# Nanobody changes against a DUF2007 domain-containing protein

The target is a DUF2007 domain-containing protein from Flavobacteriaceae.

Target sequence: MNKDEKTTRIFTGSAIVAQPLINSLSEMDINPIIRDDHQSGILSGFAAGVPGQIRMYIRNEEVTLAKSVIDNFLESIEN

Starting nanobody, numbered sequentially along the chain: EVQLVESGGGVVQPGGSLRLSCVASRIILRDRATAWYRQTPGNQRDWLATIAKSGSPYYADSVKGRFTVSRDNAKNTVYLQMNSLRPEDTALYYCRDLKDSYWGQGTLVTVSS

Folding the sequences together gives this model.
Amino acid sequence: MNKDEKTTRIFTGSAIVAQPLINSLSEMDINPIIRDDHQSGILSGFAAGVPGQIRMYIRNEEVTLAKSVIDNFLESIEN
Amino acid sequence: EVQLVESGGGVVQPGGSLRLSCVASRIILRDRATAWYRQTPGNQRDWLATIAKSGSPYYADSVKGRFTVSRDNAKNTVYLQMNSLRPEDTALYYCRDLKDSYWGQGTLVTVSS
Repeated sequence: MNKDEKTTRIFTGSAIVAQPLINSLSEMDINPIIRDDHQSGILSGFAAGVPGQIRMYIRNEEVTLAKSVIDNFLESIEN
Repeated sequence: EVQLVESGGGVVQPGGSLRLSCVASRIILRDRATAWYRQTPGNQRDWLATIAKSGSPYYADSVKGRFTVSRDNAKNTVYLQMNSLRPEDTALYYCRDLKDSYWGQGTLVTVSS
């Protein structure tokens, strides 16, 4: 199996903070895969994540066309 | 059958301009993001530009400032205006529907003196 065949993580943080990124990607017909760190930690017996924290992934083929949207978003939340 | 049909390719001199068209049938482009790609023999297709559902444009660094993507919803057509063309822009140009990944068959652009 190709080791990078599926997805790349593009964001880790608050689900509320991520909403503008989700909206911008949807305008490009990109629907990211979202995983909830808190629920994962609870189910494994460790509360490893912060409540409301998510990891967000897009398909590897989408990275180049989404790069400017992702970079602009990450800069906007830097402060 | 969903079809995307590119046109407007041809032979131009360096520094010239061309406008490519991508006409869609059986899908409505105003509700979808549409992208332009190009391909040279033996290489993968390179992304160039996307027009989002809202009409906002996005460009690869290699074409920013020279290429403009736009959409005419009444004609169900997406355009790529190519200015200041260079020999390295010689390629087969494709449009792609990003929602369902439909591709056109391509239109050839040749930039040579």

All structures and binding effects described here are computed, not measured.

## CDR2 and neighboring loops

The first mutant changes alanine 52 to arginine, serine 54 to asparagine and leucine 98 to valine. Predicted binding is greatly reduced, with no reliable placement on the target. In the starting template, Ala52 rests against target Glu27 and Ser54 hydrogen-bonds to it, so larger side chains may crowd this spot. Leu98, in CDR3, only grazes the target.

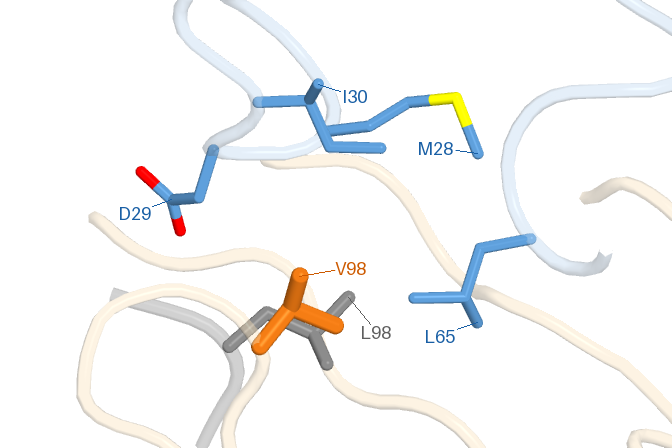
Leucine 98 to valine near target Met28, Asp29 and Leu65, with the old side chain gray, the new one orange and target residues blue. These views use one predicted model apiece and draw its polar contacts as dashes; the discussion ignores those that don't recur across predictions.

Changing lysine 53 to methionine and leucine 98 to asparagine is predicted to destabilize the complex severely, leaving its arrangement uncertain. The template's Lys53 hydrogen-bonds to the backbone of target Ser26 and forms a salt bridge with target Asp29. Methionine's side chain can do neither, though the other change may also contribute.

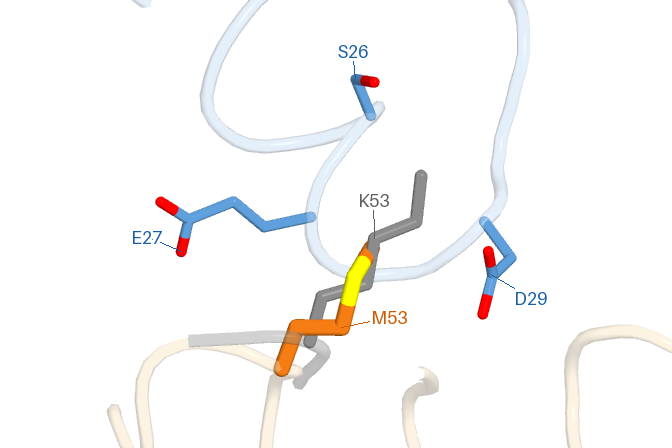
Lysine 53 to methionine beside target Ser26, Glu27 and Asp29.

For alanine 52 to threonine, the predicted effect is positive. Threonine lies against target Glu27 as alanine does, and the binder's Tyr58 gains contact with target Ser68. A subtle shift in fit may be responsible. This mutant becomes the template.

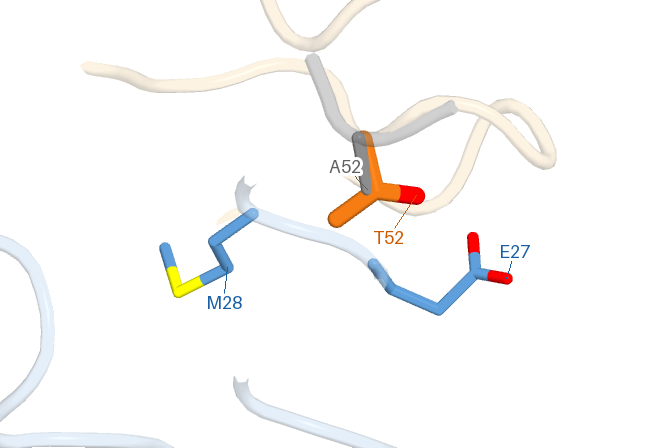
Alanine 52 to threonine beside target Glu27 and Met28.

## CDR1 and CDR3

With arginine 32 to tyrosine and alanine 33 to glutamine, both in CDR1, the predicted effect is strongly negative. No dependable binding geometry emerges. The template's Arg32 only brushes target Asp29, but Ala33 nestles against target Met28 and Asp29 and hydrogen-bonds to the latter through its backbone. Glutamine may be too long for so close an approach.

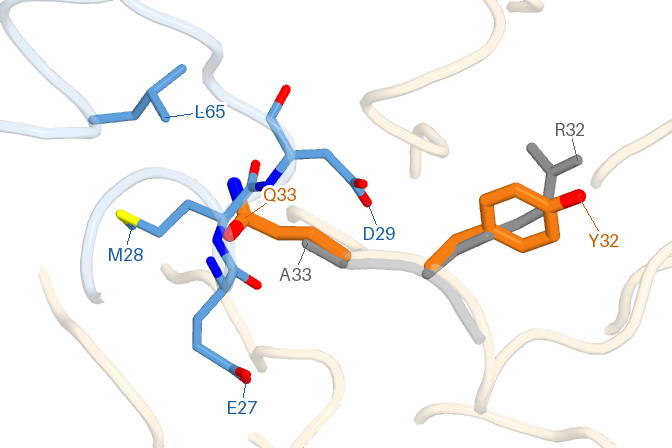
Alanine 33 to glutamine and arginine 32 to tyrosine, laid onto the earlier design's pose near target Met28 and Asp29.

Combining threonine 52 to glycine, leucine 98 to histidine and serine 101 to aspartate is predicted to stabilize the complex. His98 contacts target Asp29 and Glu62, hydrogen-bonding to Glu62. Where serine had no steady partner, Asp101 forms a salt bridge with target Arg59, despite sitting near the like charge of target Glu61. Gly52 keeps only faint contact with target Glu27. The new polar pairings plausibly explain the gain, and all three changes enter the template.

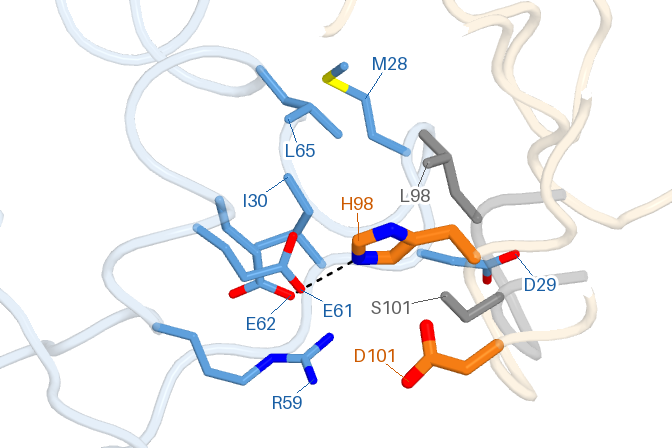
Leucine 98 to histidine and serine 101 to aspartate near target Asp29, Arg59, Glu61 and Glu62.

The next mutant carries tyrosine 58 to isoleucine, histidine 98 to threonine and lysine 99 to histidine. Predicted binding is sharply reduced. Ile58, in CDR2, keeps tyrosine's contacts with target Met28 and Val69 and adds Ser68, while His99 still meets target Asp29. The shorter Thr98 no longer reaches target Glu62, and His99 offers less positive charge to an acidic surface. Either could matter.

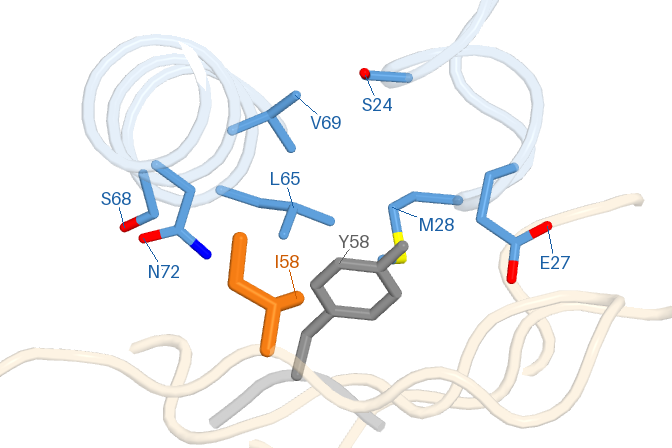
Tyrosine 58 to isoleucine among target Met28, Ser68 and Val69.

## Around target Glu27 and Met28

Arginine 32 to serine, glycine 52 to leucine and tyrosine 58 to phenylalanine together have a large negative predicted effect. The nanobody cannot be placed with confidence. Phenylalanine retains the ring that meets target Met28 and Val69 in the template, so leucine's bulk beside target Glu27 is a likelier, though untested, cause.

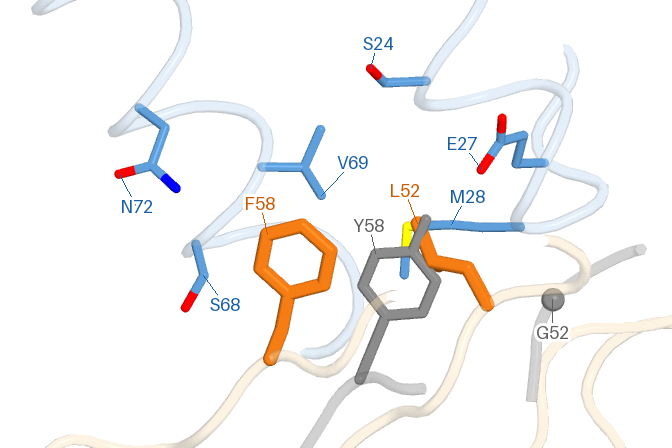
Tyrosine 58 to phenylalanine and glycine 52 to leucine near target Glu27, Met28 and Val69.

After threonine 50 to isoleucine and lysine 53 to arginine, predicted binding is reduced. Ile50 keeps threonine's contact with target Met28 and adds Leu65, and Arg53 makes a salt bridge with target Asp29. However, the binder's His98 loses its hold on target Asp29 and Glu62. The local gains seem not to repay that loss.

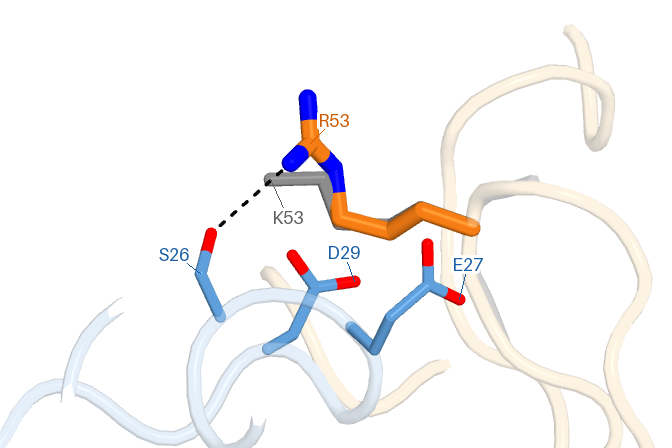
Lysine 53 to arginine beside target Ser26, Glu27 and Asp29.

Changing alanine 33 to valine and serine 54 to arginine is predicted to destabilize the complex greatly, and no trustworthy structure results. Both template residues are small and make backbone hydrogen bonds, Ala33 to target Asp29 and Ser54 to target Glu27. Added bulk may prevent these bonds, even though arginine's charge complements the region.

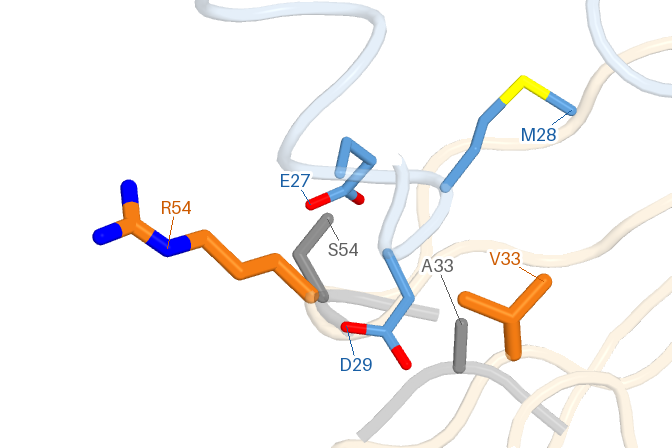
Alanine 33 to valine and serine 54 to arginine near target Glu27, Met28 and Asp29.

For serine 54 to asparagine, tyrosine 58 to proline and aspartate 101 to glutamine, predicted binding is much reduced. The docking is unresolved, and each change could play a part. Asparagine may disturb the bonds to target Glu27, proline removes the aromatic ring from target Met28 and Val69, and neutral glutamine cannot form a salt bridge with target Arg59.

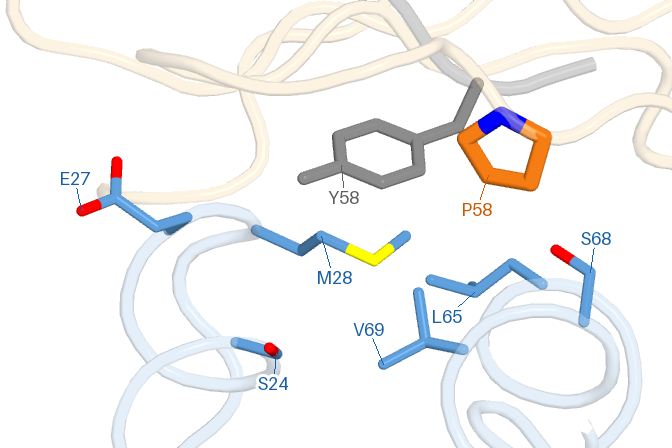
Tyrosine 58 to proline near target Met28 and Val69.

When lysine 53 goes to threonine and arginine 96 to lysine, predicted binding is improved. Thr53 gives up target Ser26 and Asp29 but keeps the backbone pairing with target Glu27, and its hydroxyl can also bond to that residue. In CDR3, Lys96 loses arginine's salt bridge with target Glu61 and remains near the like-charged target Arg59, while His98 gains a hydrogen bond to Arg59. These hydrogen bonds may outweigh the losses. Both changes join the template.

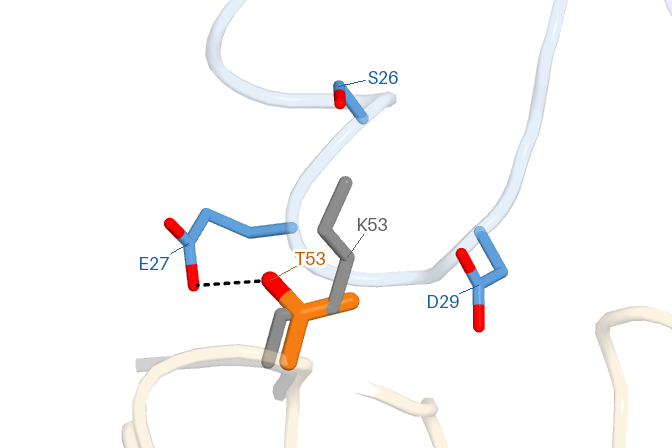
Lysine 53 to threonine beside target Ser26, Glu27 and Asp29.

A mutant with arginine 32 to serine, threonine 53 to alanine and aspartate 101 to threonine has a strongly negative predicted effect. Its position on the target is uncertain. Losing both the hydroxyl beside target Glu27 and the charge facing target Arg59 could weaken two parts of the interface at once.

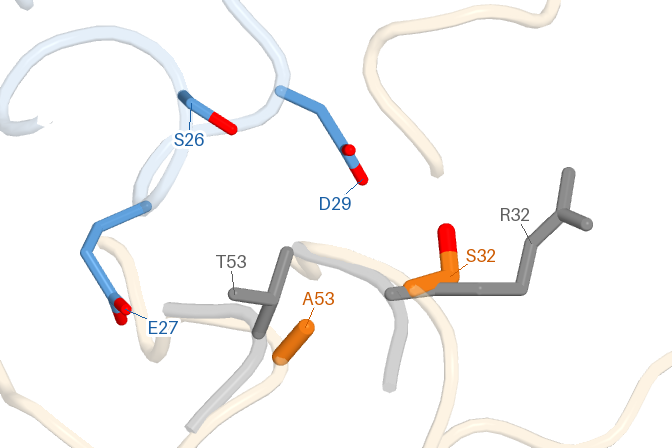
Threonine 53 to alanine and arginine 32 to serine, laid onto the earlier design's pose near target Glu27 and Asp29.

## CDR3 and the adjoining CDR1 and CDR2 contacts

Reverting histidine 98 to leucine and aspartate 101 to serine is predicted to destabilize the complex substantially. Leu98 leans on target Met28 and Leu65 instead of hydrogen-bonding to target Arg59 and Glu62, and Ser101 has no lasting partner. Thr53 also loses a hydrogen bond to target Glu27. The His98 and Asp101 pair evidently matters, although their separate shares are unknown.

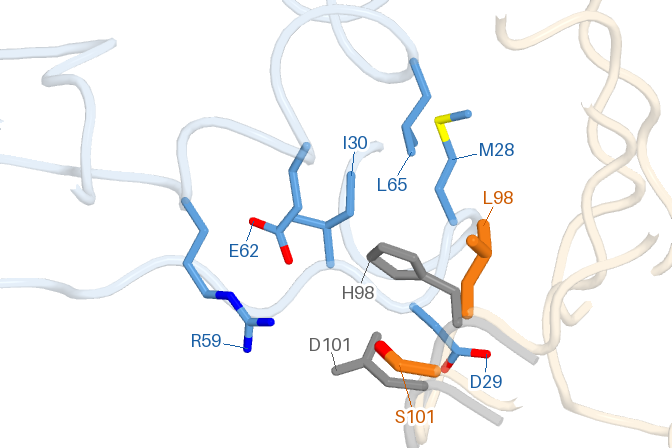
Histidine 98 to leucine and aspartate 101 to serine near target Met28, Arg59, Glu62 and Leu65.

With glycine 52 to alanine, lysine 96 to arginine and histidine 98 to leucine, predicted binding is heavily reduced and no clear binding mode appears. Leucine cannot make histidine's bonds to target Arg59 and Glu62. Yet all three residues occur in the starting nanobody, so their effect probably depends on the surrounding sequence.

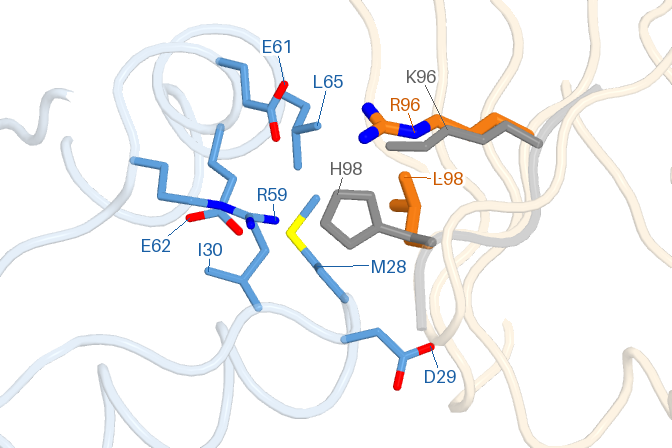
Histidine 98 to leucine and lysine 96 to arginine near target Arg59, Glu61 and Glu62.

The predicted effect of glycine 52 to threonine with histidine 98 to arginine is strongly negative. Arg98 forms salt bridges with target Glu61 and Glu62, but puts a positive charge near target Arg59, histidine's former partner. Thr52 regains contact with target Glu27, while Thr53 and Ser54 each lose a hydrogen bond to it. Threonine 52 helped in the starting background, so it may suit these neighbors less well, or arginine may be the cause.

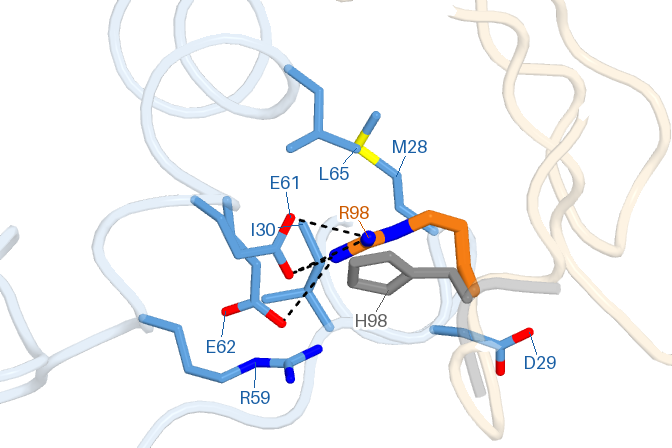
Histidine 98 to arginine among target Arg59, Glu61, Glu62 and Leu65.

Changing alanine 33 to tyrosine and glycine 52 to glutamate is predicted to destabilize the complex severely. No credible pose is found. Tyrosine probably overfills the space beside target Met28 and Asp29, and glutamate would bring a repelling charge close to target Glu27.

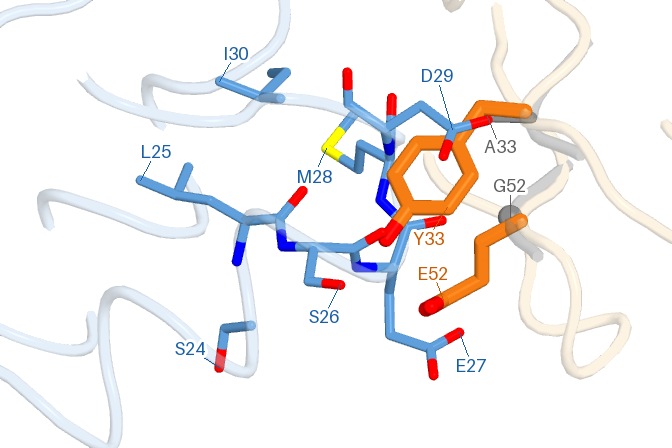
Alanine 33 to tyrosine and glycine 52 to glutamate, laid onto the earlier design's pose near target Glu27, Met28 and Asp29.

## The interface as a whole

The best design carries Gly52, Thr53, Lys96, His98 and Asp101. Its predicted binding is greatly improved over the start, and its interface is modelled with confidence.

Final sequence: EVQLVESGGGVVQPGGSLRLSCVASRIILRDRATAWYRQTPGNQRDWLATIGTSGSPYYADSVKGRFTVSRDNAKNTVYLQMNSLRPEDTALYYCKDHKDDYWGQGTLVTVSS

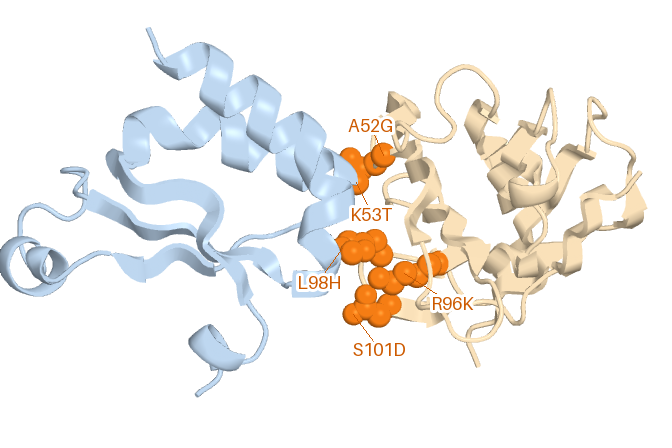
The final complex, with the target pale blue, the binder pale orange and side chains that differ from the start as orange spheres.

The predictions favor a close approach to target Glu27, Met28 and Asp29, with alanine at binder position 33, a small residue at 52, and short hydroxyl side chains at 53 and 54. They retain Thr50 and the aromatic Tyr58 on target Met28, framework Trp47 on target Thr64 and Leu65, and Lys99 by target Asp29, though none is tested alone. In CDR3, they favor histidine at 98, bonding to both target Arg59 and Glu62, together with an acidic residue at 101 facing Arg59.

Mostly on the evidence of combined changes, the predictions disfavor larger side chains at 33 and 54, long ones at 52, and replacing His98 or Asp101. Extra salt bridges are not predicted to pay off when they come with the loss of existing hydrogen bonds.